# Mutational analysis of a minibinder against a Nocardia SnoaL-like protein

The binder covered a surface of helices and adjoining loops on a SnoaL-like domain-containing protein from Nocardia, where aliphatic side chains lay among glycines and small polar residues. The starting design was a helical minibinder of 68 residues.

Target sequence: MTEISVRSPRALVEGLFQQLPARDADAFVALLAPDAVFEIPFTIPGLPDRLEGREAIREHLAQRWSGLSGIEVHAVRPEVYETTDPELLLVENEVDMTVPGAGRARVRTSVNVVRVRDGEVVLFRDYMDTARLTRLTQ

Starting binder sequence: HLSESQQRLILYFMNHGIFMKKVLAAQGIASEDVNLGDFIKILRKMSEEELEKLIKKFEKELKKKNAQ

Predicted complex (target, then binder):
């Protein structure tokens, strides 16, 4: 056996959130199953609320992270909650950031539902508070 | 305060960053390497009429992109 272990669901999810400041869409989708689903329940006009497959997800994240290029991230603090379903994790994410025009703030940016199967993310539901980020630029 | 038009454009920028930057460059409003902070400064100098025109242009271009 050339591989010793696959990360636990908690470790995988914690690692996923800690790598977000790199804004590396290829690295993110490498952690997903090929047919993974990314959901955006608080979507906006012109953005679908559901993306299927690595390429659709990669493109979305590339777009989003290009649009956030003026925001400086100082720390990412995911709080991961395990559920009675060992595949299913909940995350409350807080980010210490500097937003153009608003200065530095610690912001609860999202709640996420993440399903992990066989060492891969199969569902990433992103309850991102985009409206809060917009208000912070005021 | 940011107006409703400014907020809508910021949301488009944050979620369609690559595409929005290309639209802005084609309109002569900014270079393709514009970041969020620079964009906010640009928006603060625009009239409401200019903001509404930009919203309509972006939505038209996005609709064309999504039809492909």
């Amino acid at each position: 056996m050339t591989e010793i272990s696959v990360r636990s669901p908690r470790a995988l999810v914690e690692g996923l959130f800690q790598q977000l400041p790199a804004r590396d869409a290829d690295a993110f989708v490498a952690l997903l199953a090929p047919d993974a689903v990314f959901e955006i329940p608080f979507t906006i006009p012109g953005l679908p609320d559901r993306l299927e497959g690595r390429e659709a997800i990669r493109e979305h994240l590339a777009q989003r992270w290009s649009g956030l290029s003026g925001i400086e991230v100082h720390a990412v603090r995911p709080e991961v909650y395990e559920t009675t379903d060992p595949e299913l994790l909940l995350v409350e994410n807080e980010v210490d950031m500097t937003v153009p025009g608003a200065g530095r703030a610690r912001v609860r940016t999202s709640v996420n539902v993440v399903r992990v199967r066989d060492g891969e993310v199969v569902l990433f539901r992103d309850y991102m508070d985009t409206a809060r980020l917009t208000r912070l630029t005021q | 305060h940011l107006s409703e038009s400014q907020q809508r454009l910021i949301l488009y920028f944050m979620n369609h960053g690559i595409f929005m930057k290309k639209v802005l460059a084609a309109q002569g409003i900014a270079s393709e390497d514009v970041n969020l902070g620079d964009f906010i400064k640009i928006l603060r100098k625009m009239s409401e009429e200019e903001l509404e025109k930009l919203i309509k242009k972006f939505e038209k271009e996005l609709k064309k992109k999504n039809a492909q």

All structures were computer models, and all effects on binding were predicted from them rather than measured. Each variant was made from the best design at that point, termed the baseline, and compared with it. Mutations were carried forward only where stated.

## 1. Leu2 to Met, Lys21 to Arg and Ile40 to Tyr

Binder Leu2 lay against target Thr137 and Gln138, Lys21 hydrogen-bonded to target Ser66, and Ile40 touched target Thr137. With all three mutated, predicted affinity decreased.

Met2 shifted to target Thr134 and Gln138, Arg21 added a hydrogen bond to Ser69, and Tyr40 also reached Gln138. Elsewhere, contacts were both gained and lost, and the decrease could not be assigned to any one mutation.

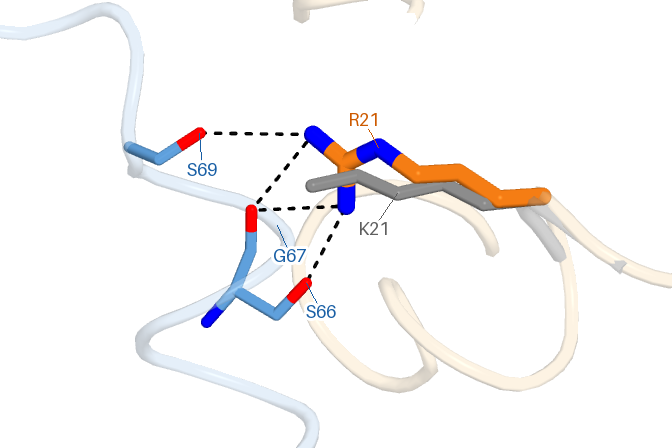
Binder Lys21 to Arg beside target Ser66, Gly67 and Ser69, with the old side chain in gray, the new one in orange and target residues in blue. Dashes in these pictures mark polar contacts in a single prediction; the discussion ignores those that don't recur across predictions.

## 2. Gly17 to Leu

Gly17, at the start of the binder's second helix, hydrogen-bonded through its backbone to target Gln63. Leucine here was predicted to destabilize the complex severely.

The variant could not be placed reliably on the target. Such a close backbone approach probably left no room for a bulky side chain.

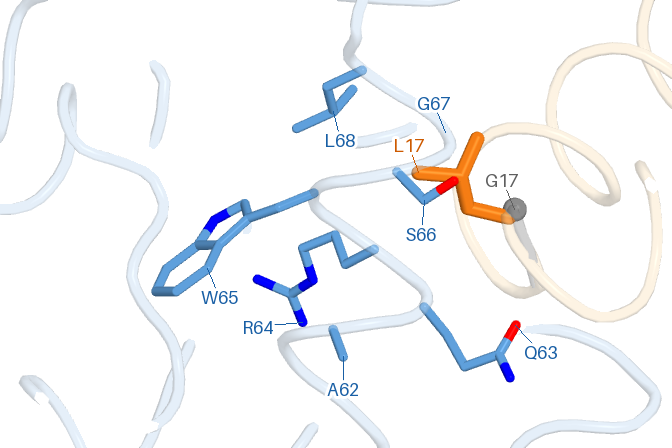
Binder Gly17 to Leu, overlaid on the baseline pose, with target residues Ala62 through Leu68.

## 3. Gln7 to Leu

In the binder's first helix, Gln7 rested against target Thr134. The predicted effect of changing it to leucine was negative.

Leu7 kept that contact, so the contacts offered no explanation. A polar side chain may have better suited a position beside a threonine hydroxyl.

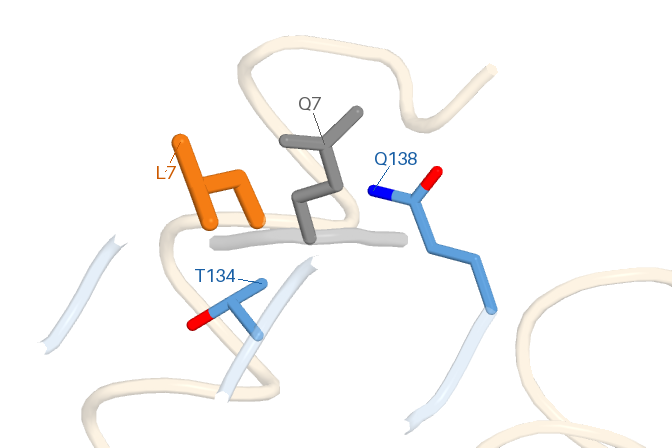
Binder Gln7 to Leu with target Thr134 and Gln138.

## 4. Lys21 to Arg

This variant changed only Lys21, which hydrogen-bonded from the binder's second helix to target Ser66, including its backbone. Predicted affinity decreased sharply.

Arg21 preserved both the charge and the bonds to Ser66, leaving the loss unexplained. Its broader guanidinium group may have fitted less well, although variant 1 contained the same mutation and suffered less.

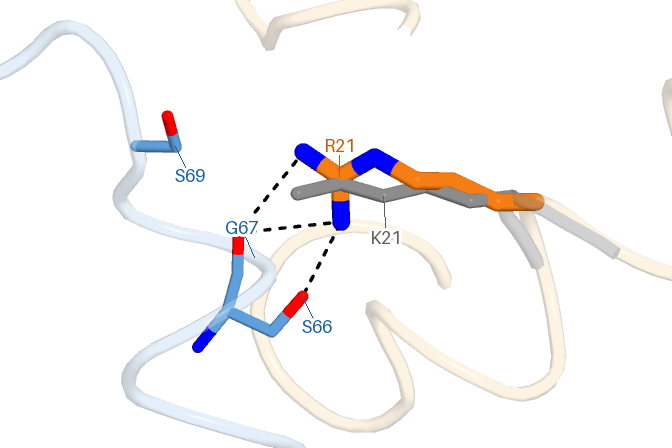
Binder Lys21 to Arg with target Ser66, Gly67 and Ser69.

## 5. Leu36 to Val

Leu36, in the binder's third helix, made a hydrophobic contact with Ile71 in a target loop. The valine variant was predicted to bind more weakly.

Val36 still touched Ile71, and hydrogen bonds appeared between its backbone and that of target Ser69, and between binder His16 and target Gly46. These apparently did not compensate for a shorter side chain with less surface to bury.

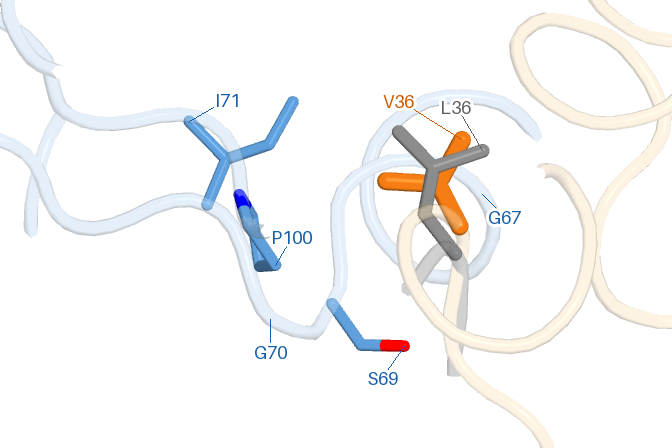
Binder Leu36 to Val with target Ser69, Gly70, Ile71 and Pro100.

## 6. Leu62 to Trp

Leu62 extended from the binder's fourth helix onto Gly46 in a target loop. Tryptophan had a strongly negative predicted effect.

No dependable binding arrangement emerged. The indole ring was probably too large for the space beside the loop backbone.

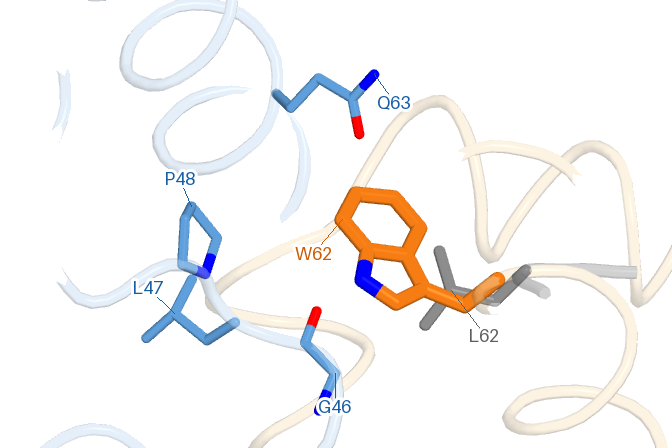
Binder Leu62 to Trp with target Gly46, Leu47, Pro48 and Gln63.

## 7. Ile18 to Pro

Ile18, in the binder's second helix, lay across target Ala62, Gln63 and Ser66 and formed a backbone hydrogen bond to Gln63. Proline was predicted to destabilize the complex greatly.

The binder's position became uncertain. Proline has no backbone NH to donate and could not cover the same surface, so it probably compromised both roles of Ile18.

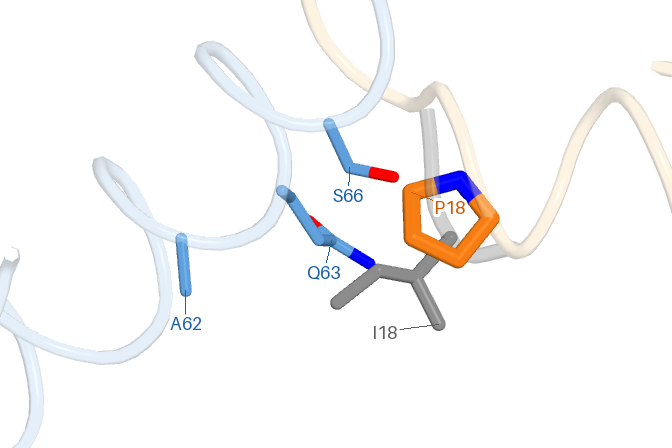
Binder Ile18 to Pro with target Ala62, Gln63 and Ser66.

## 8. Leu36 to Ser

Binder Leu36, the partner of target Ile71, was next replaced by serine. Predicted affinity decreased.

Ser36 only grazed Ile71 and the nearby loop residues. Together with the valine result, this suggested that the position needed a nonpolar side chain with the reach of leucine.

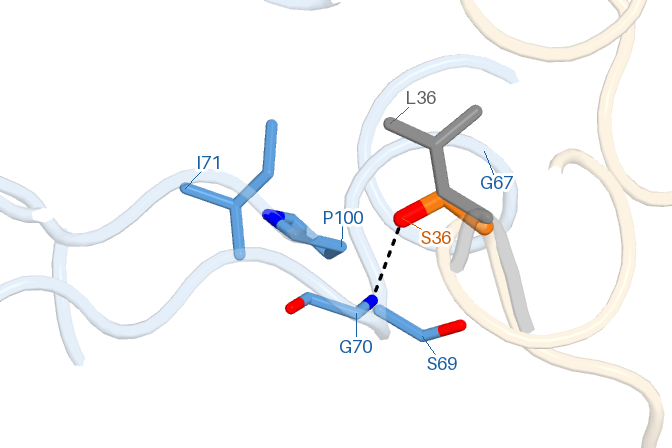
Binder Leu36 to Ser with target Gly67, Ser69, Gly70, Ile71 and Pro100.

## 9. Val34 to His

Val34, in the loop before the binder's third helix, made only glancing contact with target Ser69. With histidine, the binder was predicted to bind much more weakly.

His34 had no persistent target contact, and the interface did not account for so large an effect. Valine may have supported the loop that positioned binder Asn35 and Leu36.

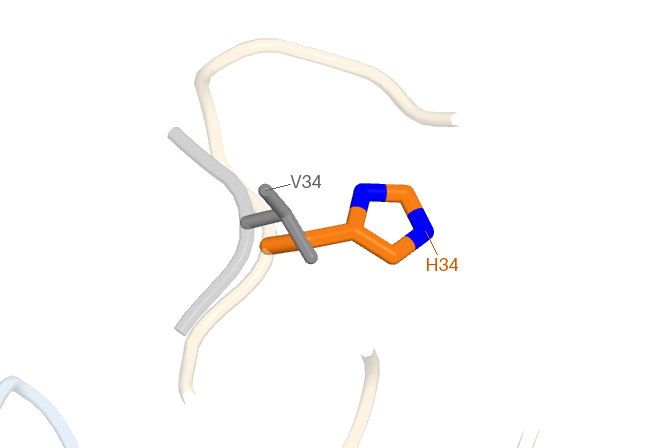
Binder Val34 to His, with no target residue near enough to be drawn.

## 10. His16 to Phe

His16, in the turn between the binder's first two helices, touched target Leu47. Phenylalanine was predicted to stabilize the complex, and this variant became the baseline.

Phe16 contacted target Ile44, Gly46 and Leu47, a nonpolar loop that plausibly favored a phenyl ring over the more polar imidazole. In addition, binder Tyr12 now met Ile44, and binder Asn66 hydrogen-bonded to the Gly46 backbone.

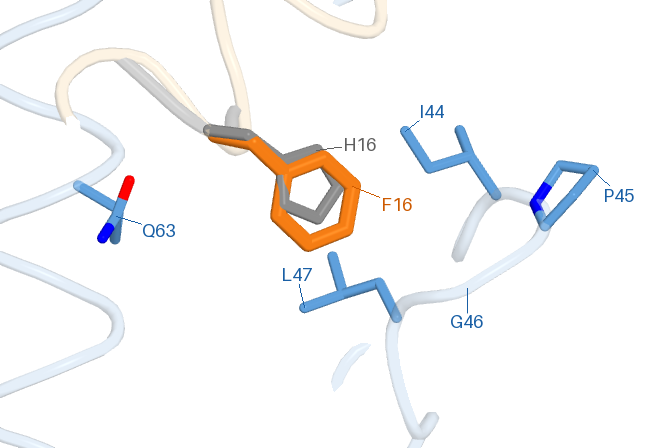
Binder His16 to Phe with target Ile44, Pro45, Gly46, Leu47 and Gln63.

## 11. Tyr12 to Gln

In the new baseline, Tyr12 of the binder's first helix leaned on target Ile44. Its replacement by glutamine caused a large decrease in predicted affinity.

Gln12 scarcely reached Ile44. Binder Gly17 lost a hydrogen bond to target Gln63, and binder Asn66 lost its bond to target Gly46. The aromatic ring may therefore have both covered Ile44 and steadied the surrounding interface.

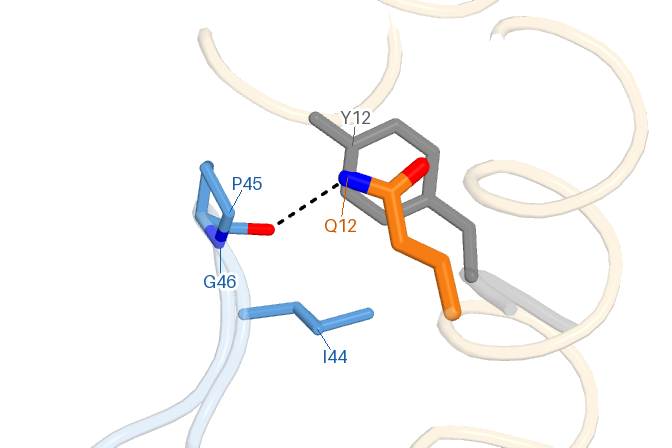
Binder Tyr12 to Gln with target Ile44, Pro45 and Gly46.

## 12. Glu32 to Leu

Glu32 lay in a binder loop and had no lasting contact with the target. Leucine left predicted affinity essentially unchanged, and the baseline was retained.

Leu32 also stayed clear of the target, which probably explained why exchanging a charge for a hydrophobic group mattered so little.

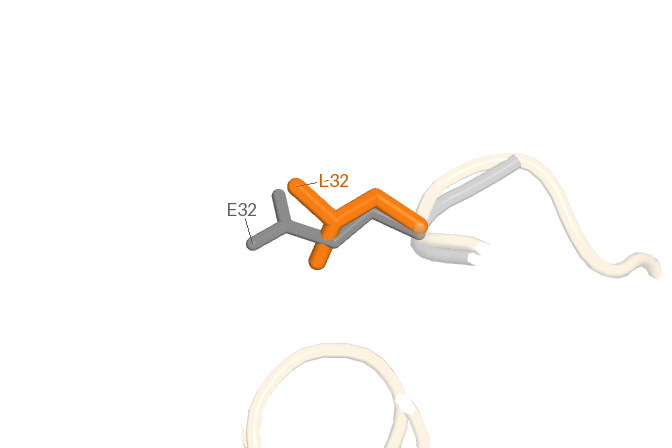
Binder Glu32 to Leu, with no target residue within drawing range.

## 13. Gln27 to Glu

Gln27, in the binder's second helix, made no consistent target contact. The predicted effect of glutamate was neutral, and the mutation was not kept.

Glu27 found no target partner either, so the added charge was presumably too remote to matter.

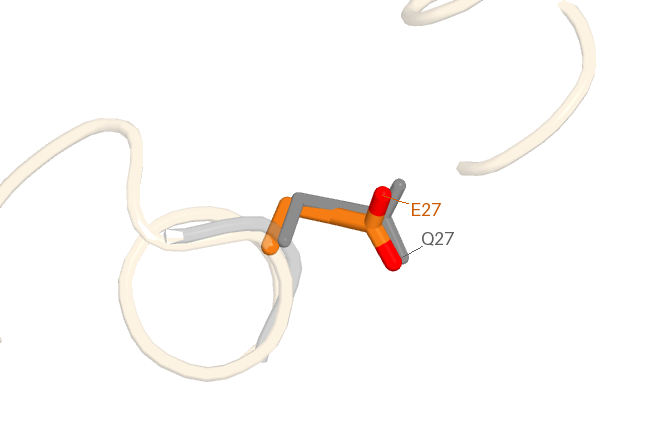
Binder Gln27 to Glu, with no target residue close enough to appear.

## 14. Phe13 to Ile

Phe13, in the binder's first helix, lay against target Gly67. The isoleucine variant was predicted to bind far more weakly.

Modelling gave no trustworthy placement of the binder. Glycine leaves the backbone exposed, and a flat ring probably covered it in a way that a shorter, branched side chain could not.

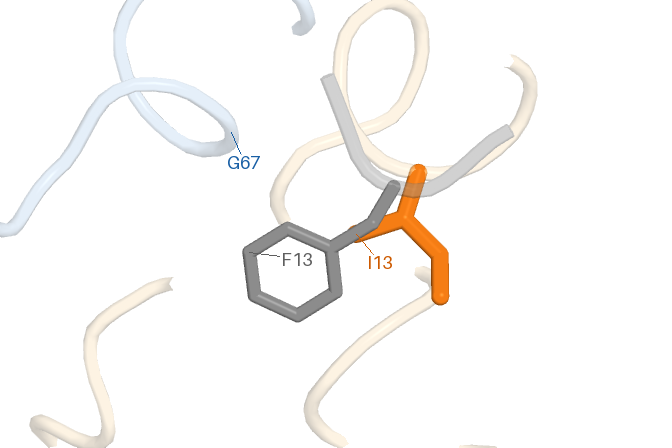
Binder Phe13 to Ile, superimposed on the baseline pose, with target Gly67.

## 15. Leu11 to Ile, Phe16 to Asn and Ile18 to Pro

Binder Leu11 touched target Thr130, Phe16 covered the target loop around Gly46, and Ile18 engaged target Ala62, Gln63 and Ser66. Together, the mutations had a strongly negative predicted effect.

The binding mode was left unresolved. Pro18 alone had done the same in variant 7 and may have sufficed here, so the other two mutations could not be judged separately.

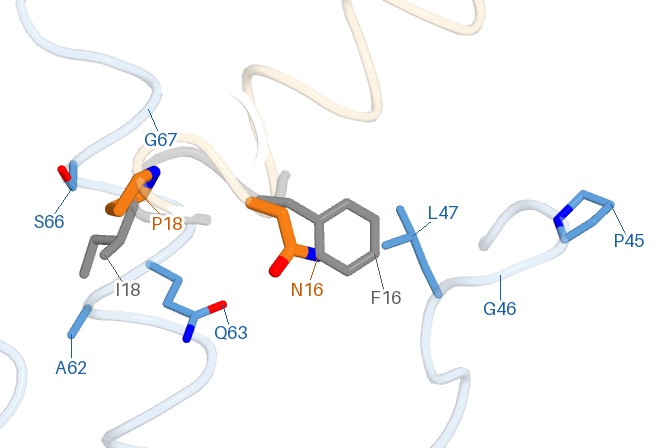
Binder Ile18 to Pro and Phe16 to Asn with target Gly46, Leu47, Ala62, Gln63 and Ser66.

## 16. Leu11 to Gln

Leu11, in the binder's first helix, rested against target Thr130. With glutamine, predicted affinity increased, and the mutation joined Phe16 in the baseline.

Gln11 formed a hydrogen bond to Thr130. Its amide likely satisfied a polar group that leucine could only cover.

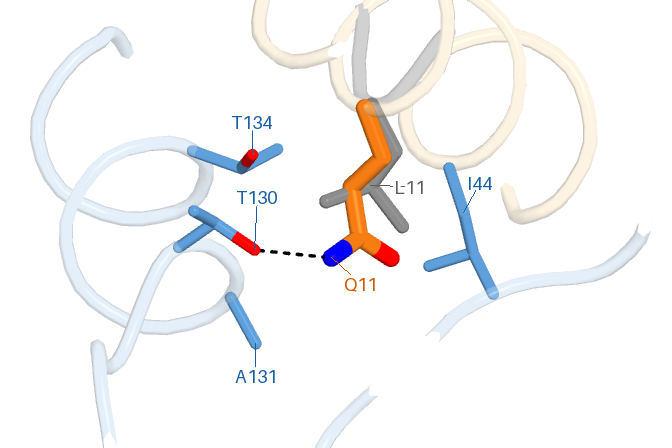
Binder Leu11 to Gln with target Ile44, Thr130, Ala131 and Thr134.

## 17. Gln6 to Ala, Phe19 to Leu and Lys65 to Tyr

Binder Gln6 had no regular target contact, Phe19 hydrogen-bonded through its backbone to target Gln63, and Lys65, in the fourth helix, only brushed target Glu59. The triple variant was predicted to bind more tightly, and all three mutations were carried forward.

Ala6 remained off the interface and Leu19 kept the backbone bond, while Tyr65 lay against Glu59 and hydrogen-bonded to it. A bond from binder Arg44 to the target Thr137 backbone was lost. The tyrosine contact was a plausible source of the gain, but no variant isolated it.

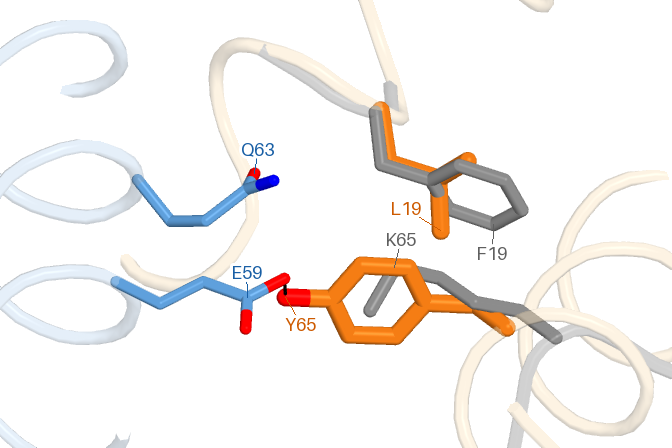
Binder Lys65 to Tyr and Phe19 to Leu with target Glu59 and Gln63.

## 18. Phe16 to Met, Ile18 to Leu and Lys21 to Asn

Binder Phe16 contacted target Gly46 and Leu47, Ile18 spanned target Ala62, Gln63 and Ser66, and Lys21 hydrogen-bonded to target Ser66 and Ser69. Changing all three decreased predicted affinity substantially.

Met16 touched Leu47 and Gln63, Leu18 retained the isoleucine contacts, and Asn21 hardly reached Ser66. Binder Gln11 and Gly17 also lost hydrogen bonds, to target Thr130 and Gln63 respectively. The shorter side chain at position 21 and the missing ring at 16 may both have contributed.

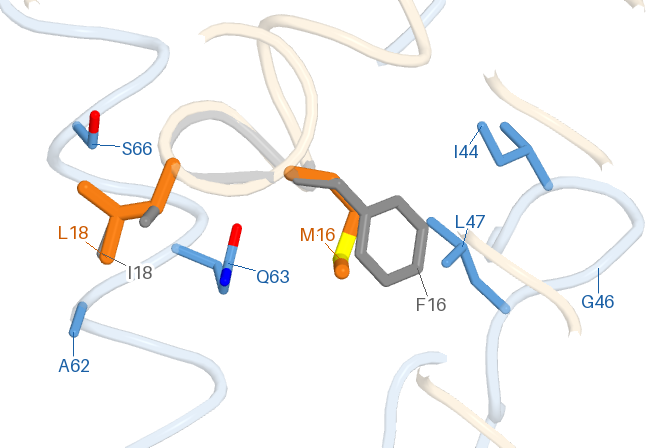
Binder Ile18 to Leu and Phe16 to Met with target Gly46, Leu47, Ala62, Gln63 and Ser66.

## 19. Met14 to Glu, Ile18 to Leu and Gly37 to Ala

Met14, in the binder's first helix, contacted target Leu68 and Leu133. Binder Ile18 lay on the target helix around Gln63, and Gly37 skimmed target Pro100. The combination was predicted to destabilize the complex markedly.

Glu14 stayed against both leucines and formed a salt bridge with target Arg132, Leu18 kept the existing contacts, and Ala37 settled against Pro100. Binder Leu2, Ile10 and Asn35 lost contacts, while Leu36 and Arg44 gained others. Placing a carboxylate between leucines may have cost more than the salt bridge returned, though the other mutations could not be excluded.

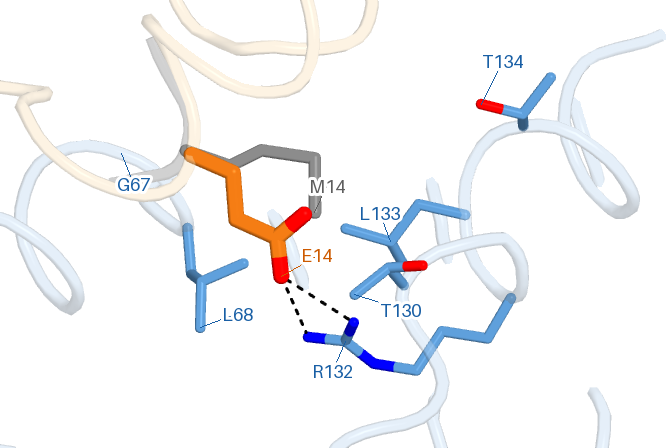
Binder Met14 to Glu with target Leu68, Thr130, Arg132 and Leu133.

## Final design

Variant 17 was the best design overall, carrying Gln6 to Ala, Leu11 to Gln, His16 to Phe, Phe19 to Leu and Lys65 to Tyr. It was predicted to bind much more tightly than the starting design, and its interface was modelled with confidence.

Final binder sequence: HLSESAQRLIQYFMNFGILMKKVLAAQGIASEDVNLGDFIKILRKMSEEELEKLIKKFEKELKKYNAQ

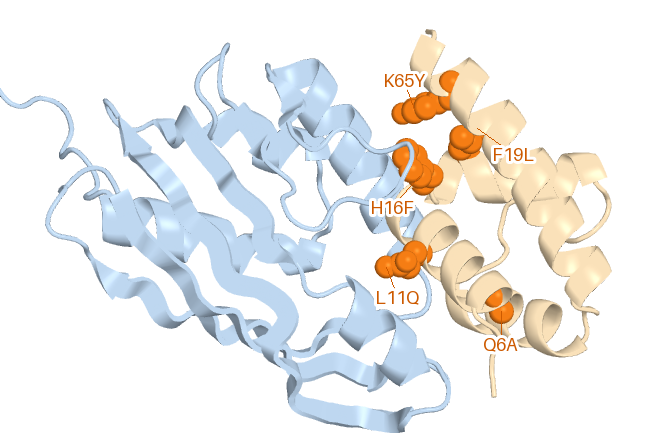
The final complex, with the target in pale blue, the binder in pale orange and side chains that differ from the start as orange spheres.

## What the predictions favored against this target

The modelled interface centered on binder positions 11 to 21. The predictions favored aromatic rings at 12 and 16 against the target loop from Ile44 to Leu47, and another at 13 over target Gly67. Gly17 and Ile18 brought the binder backbone within hydrogen-bonding reach of target Gln63. Target hydroxyl groups were best served by polar partners, with Gln11 at Thr130, Gln7 beside Thr134 and Lys21 at Ser66 and Ser69.

Around this center, leucine was preferred at binder position 36 against target Ile71 and at 62 against target Gly46, as was valine at 34. Binder Met14 on target Leu68 and Leu133, and Tyr65 at target Glu59, were supported less firmly because they were changed only in combinations. Binder positions 27 and 32 tolerated the substitutions tried.

The predictions disfavored added bulk at binder positions 17 and 62, proline at 18, arginine at 21, histidine at 34, shorter side chains at 36 and loss of the rings at 12 or 13. An added hydrogen bond or salt bridge did not by itself ensure higher predicted affinity.